Client: What is the target?

Consultant: It is a HicB family antitoxin from a type II toxin-antitoxin system of Paenibacillus, possibly just one domain of it.

Client: And the site?

Consultant: It spans several strands, a helix near the C-terminus and adjoining loops. All structures and outcomes here are computed predictions, untested by experiment.

Client: Here is the target sequence: MKLTVLVEQNYGQHDFTGYVPELRLSATGDTEEEMMSNLKDLVELQVTSTVPSMYRCDVQTITFDKEVNHQTDLTLLGKQTCGLLVKEIELLMRQFNESIKNLNVVDTGNFVSVYFVLAEQGFVYQYDKRKGTYDESFMSLTEMQHFKNLGLLD

The starting design is a 92-residue minibinder: MKKLEDMTAEEVIEEAKKLGFNEVHEVAKEDLGYTDEEIEKLLKGLADGDIFPAMKFSKKLEFSGKFSLEEIKEIFKELVETVEKLKKKFNN

The two are predicted to dock like this:
Amino acid sequence: MKLTVLVEQNYGQHDFTGYVPELRLSATGDTEEEMMSNLKDLVELQVTSTVPSMYRCDVQTITFDKEVNHQTDLTLLGKQTCGLLVKEIELLMRQFNESIKNLNVVDTGNFVSVYFVLAEQGFVYQYDKRKGTYDESFMSLTEMQHFKNLGLLD
Amino acid sequence: MKKLEDMTAEEVIEEAKKLGFNEVHEVAKEDLGYTDEEIEKLLKGLADGDIFPAMKFSKKLEFSGKFSLEEIKEIFKELVETVEKLKKKFNN
Repeated sequence: MKLTVLVEQNYGQHDFTGYVPELRLSATGDTEEEMMSNLKDLVELQVTSTVPSMYRCDVQTITFDKEVNHQTDLTLLGKQTCGLLVKEIELLMRQFNESIKNLNVVDTGNFVSVYFVLAEQGFVYQYDKRKGTYDESFMSLTEMQHFKNLGLLD
Repeated sequence: MKKLEDMTAEEVIEEAKKLGFNEVHEVAKEDLGYTDEEIEKLLKGLADGDIFPAMKFSKKLEFSGKFSLEEIKEIFKELVETVEKLKKKFNN
């Protein structure tokens, strides 16, 4: 059986929420892995019960044309991250209809750390040069300052 | 000379403890329930420039409810100093 999972993260609280539309089930976790594990447990319980209710799921997109005026030059970042983070950042600016602020790029040799502010939230990306992939973490401005105070961010 | 990245979890933890990683190691193990593999990722990650294990460690310290912000800063001071000593000793 194949079910749909919609995953969301609370940008300000680093919570993960998963939602299974076909079963109207949700779970949370402090990590995506924890959330997925909790969700799978709920799914297993429900699908082993007598005659579970199921709903049709059809994922659609709605496109809104908003004026996006980003003035940040991302050319150097594109070279440092093989274009992956440029696409991600441009999507975020379009979704929030806002330009990023306070862009910082720190190259440590094996990783490129990229962090900025968008929509009063902190965004941290870590591009792994060896794998050609990235990880992300989202946070409040207070939490971003806390990591700066710890020396993890500049 | 053995590079830090080639060390086992046990080896890297033993070397870190020699360099002053005793209090942070106790916090990770006893207060947060870290495995040796998780501590390995923390130490090697910081040495290699991967900050995400350390960000996770900071979140766990905060969410445990056992440590003040000032205590977390002191824990991170020892952690960062240990990682710098490991990098110097083993050429990263």

Would D50N+F52L hurt how it sticks to the target?

Consultant: Yes, it is predicted to hurt badly. The binder's F52, in helix 4, lies against target V124, Q126 and D135 through S137, while leucine reaches only Q126 and D135. In the preceding loop, N50 keeps the contact with target F111 and adds Q126. Losing the broad ring may be the cost, but the substitutions are not separated.

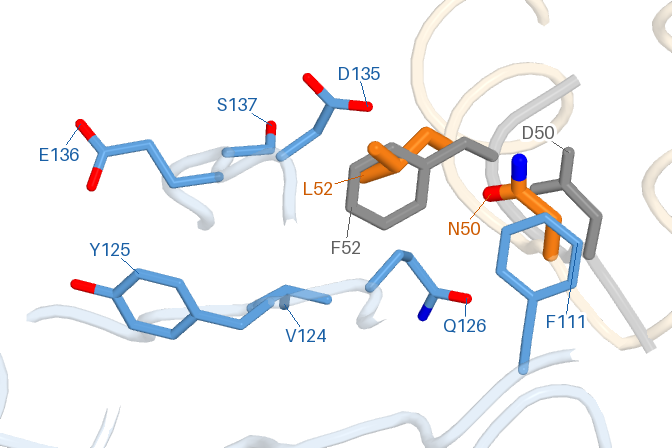
D50N+F52L near target F111, V124, Q126 and D135, with old side chains gray, new ones orange and target residues blue. Only one of the repeated predictions is pictured each time, with dashes for its possible hydrogen bonds; the description keeps to bonds found in a majority of the models.

Client: How does V80K compare with the parent sequence, meaning the best design so far?

Consultant: It is predicted to bind more tightly. V80, in binder helix 5, has no lasting contact, whereas lysine hydrogen-bonds to the backbone of target L150. Its length and amine probably let it reach a carbonyl that valine cannot use. V80K is carried forward.

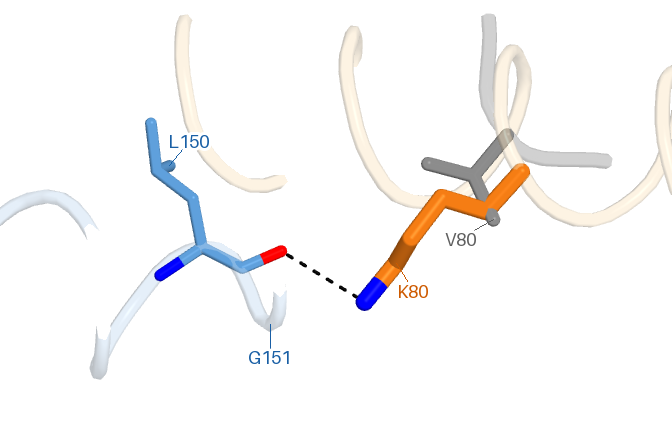
V80K beside target L150 and G151.

Client: Consider A54G. Does it raise, lower or preserve binding?

Consultant: It lowers predicted binding sharply, leaving no reliable bound arrangement. The binder's A54, in helix 4, rests against target L152. Glycine removes that methyl group and may also loosen the helix.

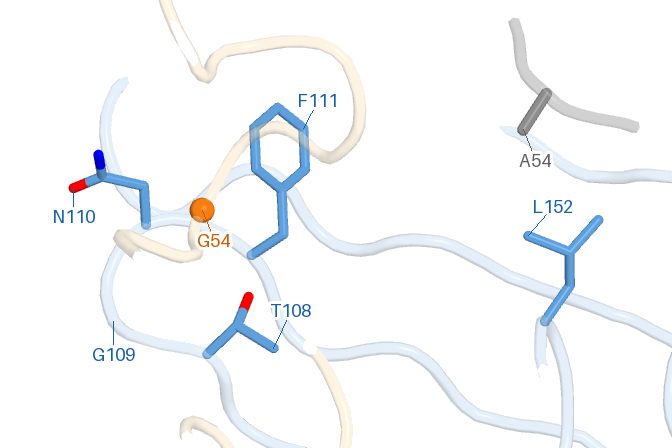
A54G laid onto the earlier pose, near target F111 and L152.

Client: Following D48N+S58F, how does the binder compare?

Consultant: It is expected to bind worse. At the binder's helix 3, N48 keeps the hydrogen bond to target N110 but loses the R130 salt bridge and F111 contact. In helix 4, F58 trades serine's hydrogen bond to target H146 for contact with H146, F147 and L150. The added bulk apparently does not repay the lost polar interactions.

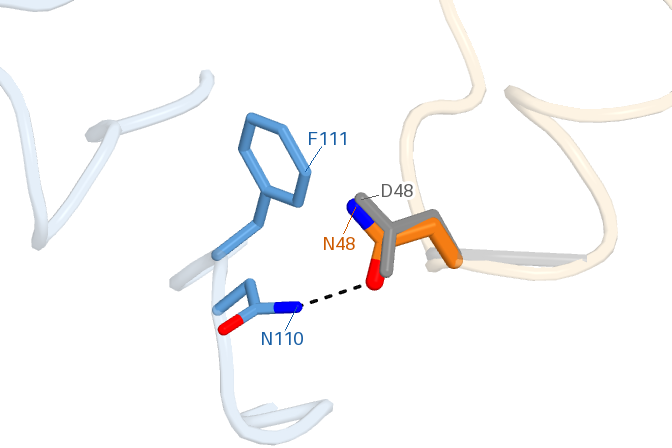
D48N near target N110 and F111, with the old binder laid onto the new pose.

Client: Would E5D+G49S hurt?

Consultant: Yes, severely, in the prediction, with no dependable placement on the target. Both are binder loop residues: E5 grazes target R130, and G49 brushes T108, F111, S113 and Q126. The loop may need glycine's flexibility, though neither substitution is isolated.

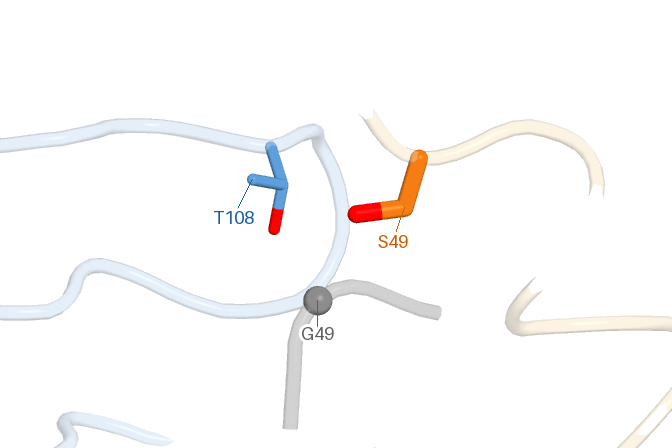
G49S laid onto the earlier pose, beside target T108.

Client: Describe how F52L+F76L binds.

Consultant: Much more weakly than the parent sequence, by prediction. L52 loses target V124 and S137, and L76, in binder helix 5, keeps target L150 but loses L152. The binder's A54 also parts from L152. Smaller side chains plausibly leave both patches underfilled.

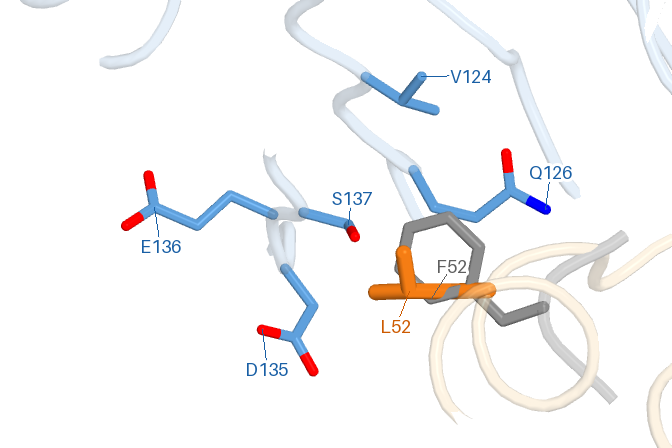
F52L near target V124, Q126, D135, E136 and S137.

Client: Does E62D raise, lower or preserve binding?

Consultant: It should preserve it. E62, in binder helix 4, only skims target H146, and the shorter aspartate makes no regular contact, so little seems at stake. The parent sequence keeps E62.

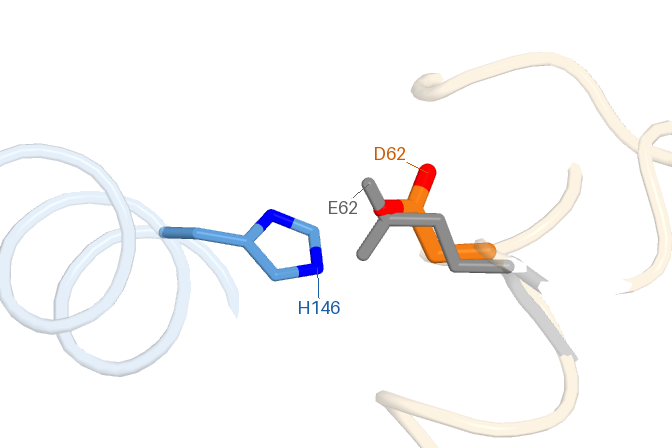
E62D beside target H146.

Client: Where does A54M+L69R leave the binder?

Consultant: Predicted binding is far worse. M54 still touches target L152, while R69, in binder helix 5, gives up a marginal contact with target H146. These contacts do not explain so large a drop, though methionine may be too bulky there.

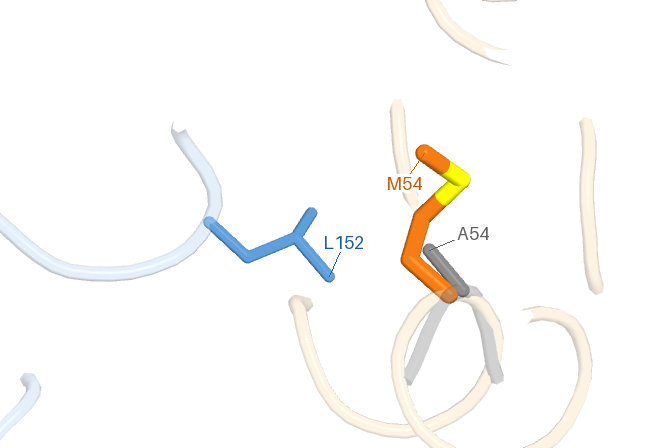
A54M beside target L152, with the old binder laid onto the new pose.

Client: Would D50Y+F76R hurt?

Consultant: Yes, it is predicted to. Y50 keeps target F111, lies along Q126 and D135, and hydrogen-bonds to D135 instead of Q126. R76 keeps target L152 but loses L150, and the hydrogen bonds from binder S58 and K80 disappear. A charge beside those leucines is a plausible liability.

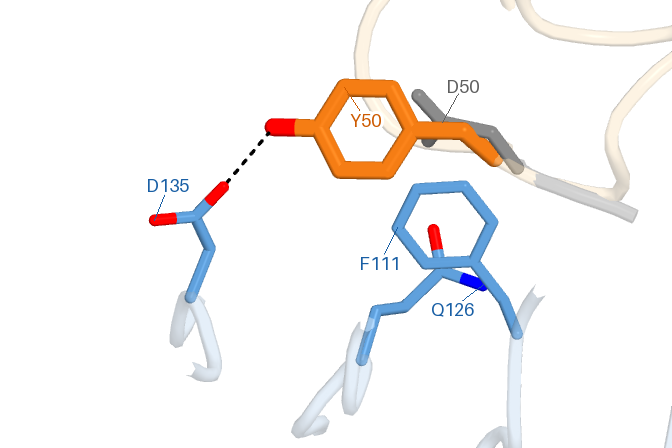
D50Y near target F111, Q126 and D135.

Client: How does F52A+K59Y compare?

Consultant: It is modelled to bind more weakly. A52 holds none of the ring's strand contacts, and binder D50 and I51 lose their hydrogen bonds to target Q126. In helix 4, Y59 retains lysine's contact with target F147 and adds a hydrogen bond to E143. That might cushion the loss, since the F52L designs fall further.

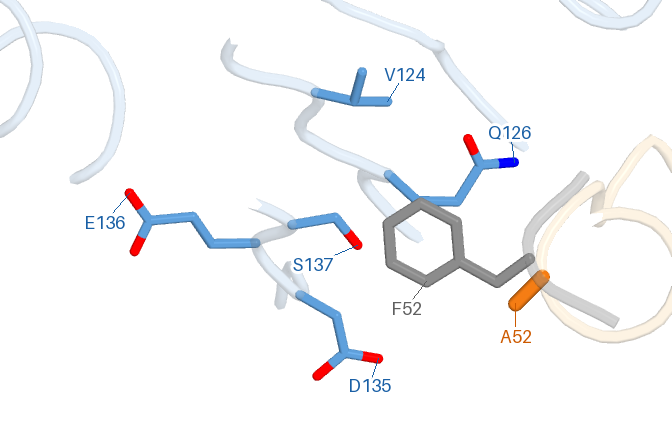
F52A near target V124, Q126, D135, E136 and S137.

Client: Consider F52Y+A54S. What happens to binding?

Consultant: It is predicted to fall steeply, with no trustworthy pose. Each substitution adds a hydroxyl, one where the binder meets the target's strands and one where it meets L152. This pair cannot tell us which matters.

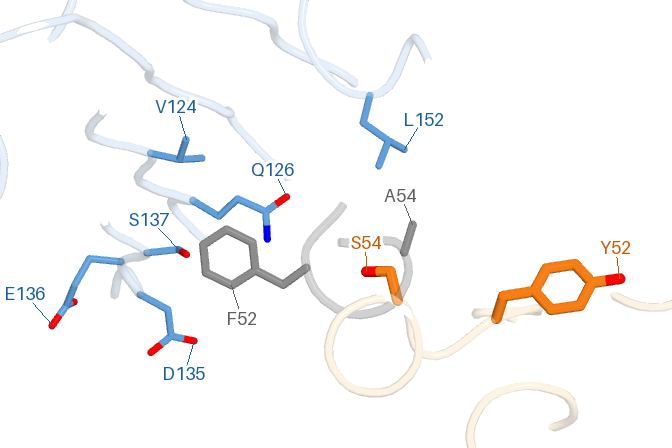
F52Y+A54S laid onto the earlier pose, near target V124, Q126, D135 and L152.

Client: And following A54S alone?

Consultant: Expected binding is again far worse, without a settled pose. Serine is enough to do that, so F52Y remains unjudged. Together with the glycine and methionine designs, this suggests that target L152 favors a small, nonpolar, helix-forming partner.

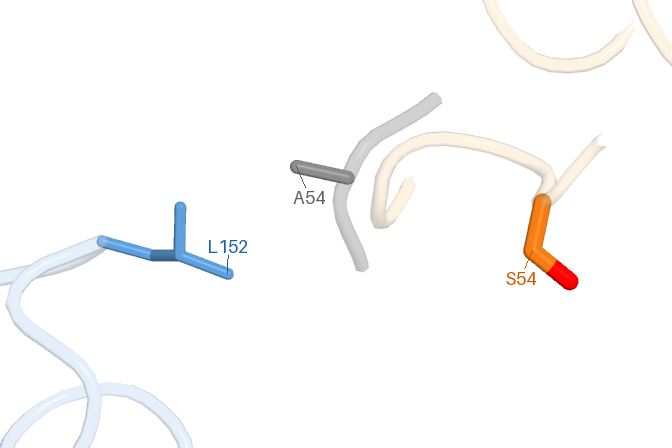
A54S laid onto the earlier pose, beside target L152.

Client: Would I51L+A54S hurt?

Consultant: Yes, the predicted loss is large and the placement uncertain. I51, in binder helix 4, touches target Q126 and hydrogen-bonds to it through the backbone. Leucine does not rescue A54S, and its own effect is hidden.

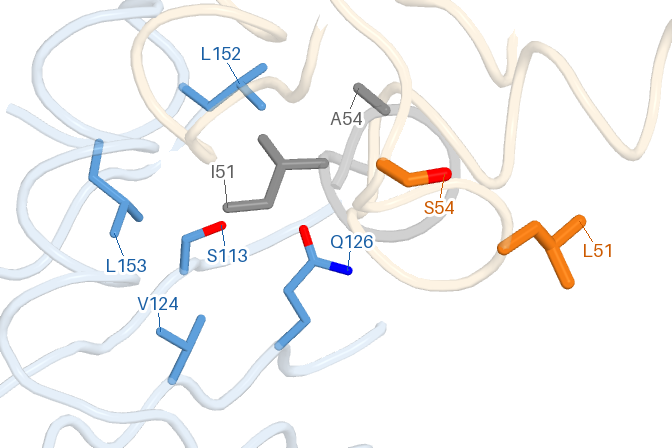
I51L+A54S laid onto the earlier pose, near target V124, Q126, L152 and L153.

Client: Describe how E5Q+D50L binds.

Consultant: Far more weakly, according to the prediction. Q5 grazes target R130 just as E5 does. L50 touches target F111 and Q126 but lacks aspartate's hydrogen bond to Q126. A polar group may matter here, although both substitutions also remove a negative charge.

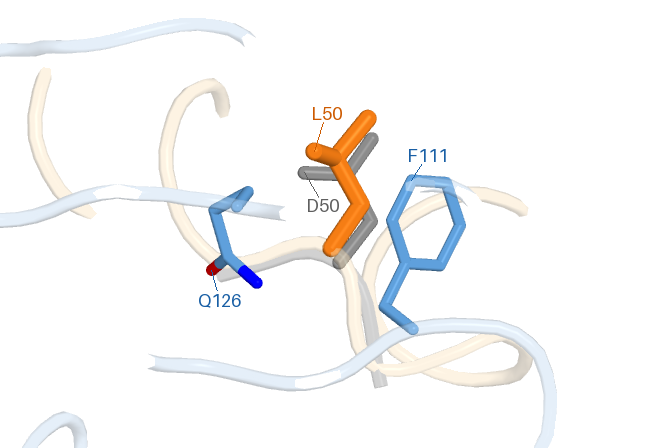
D50L beside target F111 and Q126.

Client: Does K59R+K73F raise, lower or preserve binding?

Consultant: It raises predicted binding. K59 leans on target F147; arginine keeps that, forms a salt bridge with E143, and hydrogen-bonds to S137 and the F138 backbone. Its broad guanidinium group can serve several partners at once. In binder helix 5, F73 keeps target L150 and adds N149. Either substitution may contribute, and both join the parent sequence.

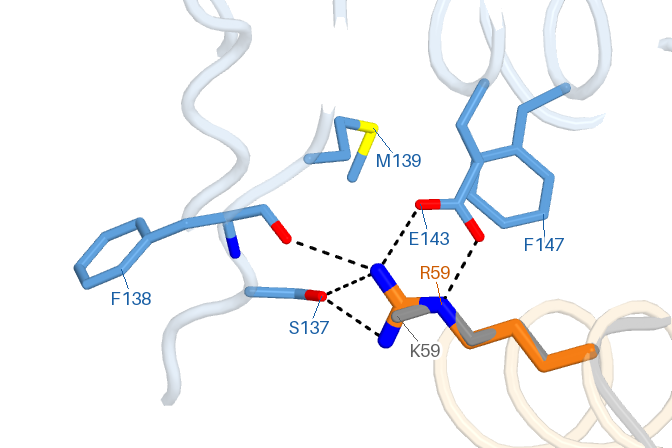
K59R near target S137, F138, E143 and F147, with the old binder laid onto the new pose.

Client: Following D50Y+I51F, how does the binder compare?

Consultant: It is expected to bind better. Y50 again lies across target F111, Q126 and D135, hydrogen-bonding to D135. F51 keeps the backbone bond to Q126 and spreads onto S113, V124 and L153, while binder F52 gains target Y125. The rings probably cover the strands more fully. Both are kept, though the credit cannot be divided. This also points to F76R as the likelier problem in D50Y+F76R.

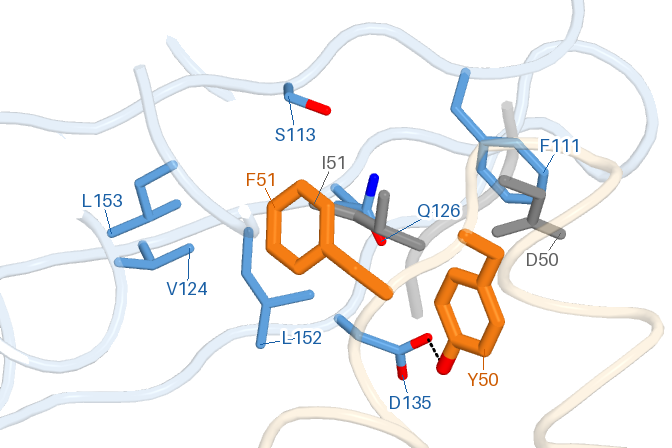
D50Y+I51F near target F111, S113, V124, Q126, D135 and L153.

Client: Would M55W+S58T hurt?

Consultant: Yes, it is predicted to hurt greatly. In binder helix 4, M55 touches target F147, and tryptophan adds V124 and S137. T58 meets F147 but lacks serine's hydrogen bond to H146. Binder F52 loses Y125 and R59 loses F147, so the larger residues may be displacing their neighbors.

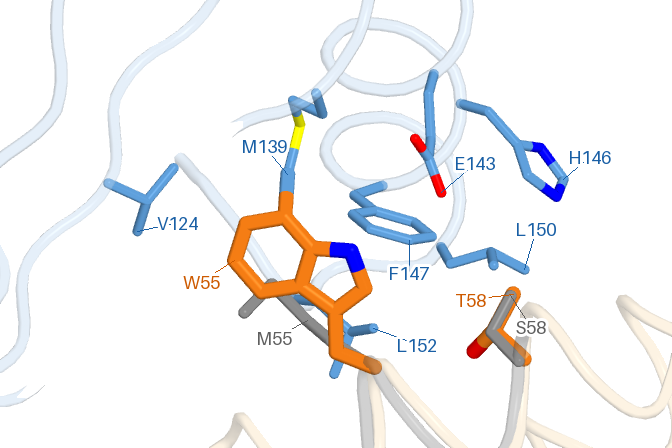
M55W+S58T near target V124, H146 and F147.

Client: Which design is best overall?

Consultant: The one carrying D50Y+I51F+K59R+K73F+V80K. It is predicted to bind far better than the start, with a confidently modelled interface.

Its sequence is: MKKLEDMTAEEVIEEAKKLGFNEVHEVAKEDLGYTDEEIEKLLKGLADGYFFPAMKFSRKLEFSGKFSLEEIFEIFKELKETVEKLKKKFNN

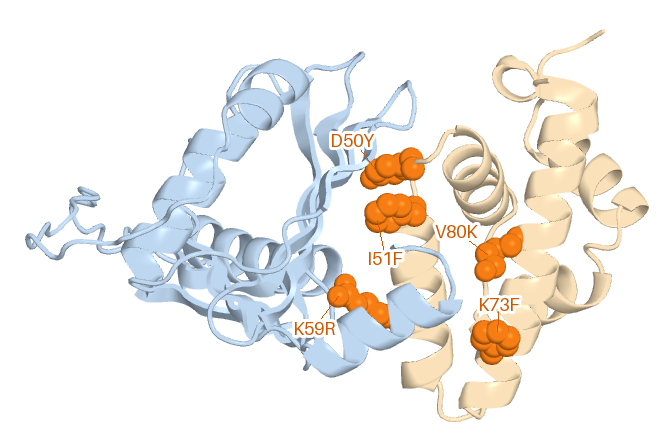
The final complex, with the target pale blue, the binder pale orange and side chains that differ from the start as orange spheres.

Client: So what does this target want from a binder?

Consultant: The predictions favor aromatic rings at binder positions 50 to 52, covering target F111, V124, Q126 and D135, with backbone hydrogen bonds to Q126 from G49 and F51. They favor alanine at 54 against target L152, methionine at 55 against F147, and phenylalanine at 76 against L150 and L152. F73 comes with an improvement but has no clear contact in the final model.

Around these, they favor polar side chains with specific partners: binder D48 with target N110 and R130, S58 with H146, R59 with E143, S137 and F138, and K80 with the L150 backbone. Position 62 tolerates either acidic residue.

The firmest warning is against glycine or serine at 54. Paired substitutions also argue against shrinking F52, replacing G49 or F76, removing the charge at 48, placing leucine at 50, or enlarging 54, 55 or 58, where added contact does not bring better predicted binding.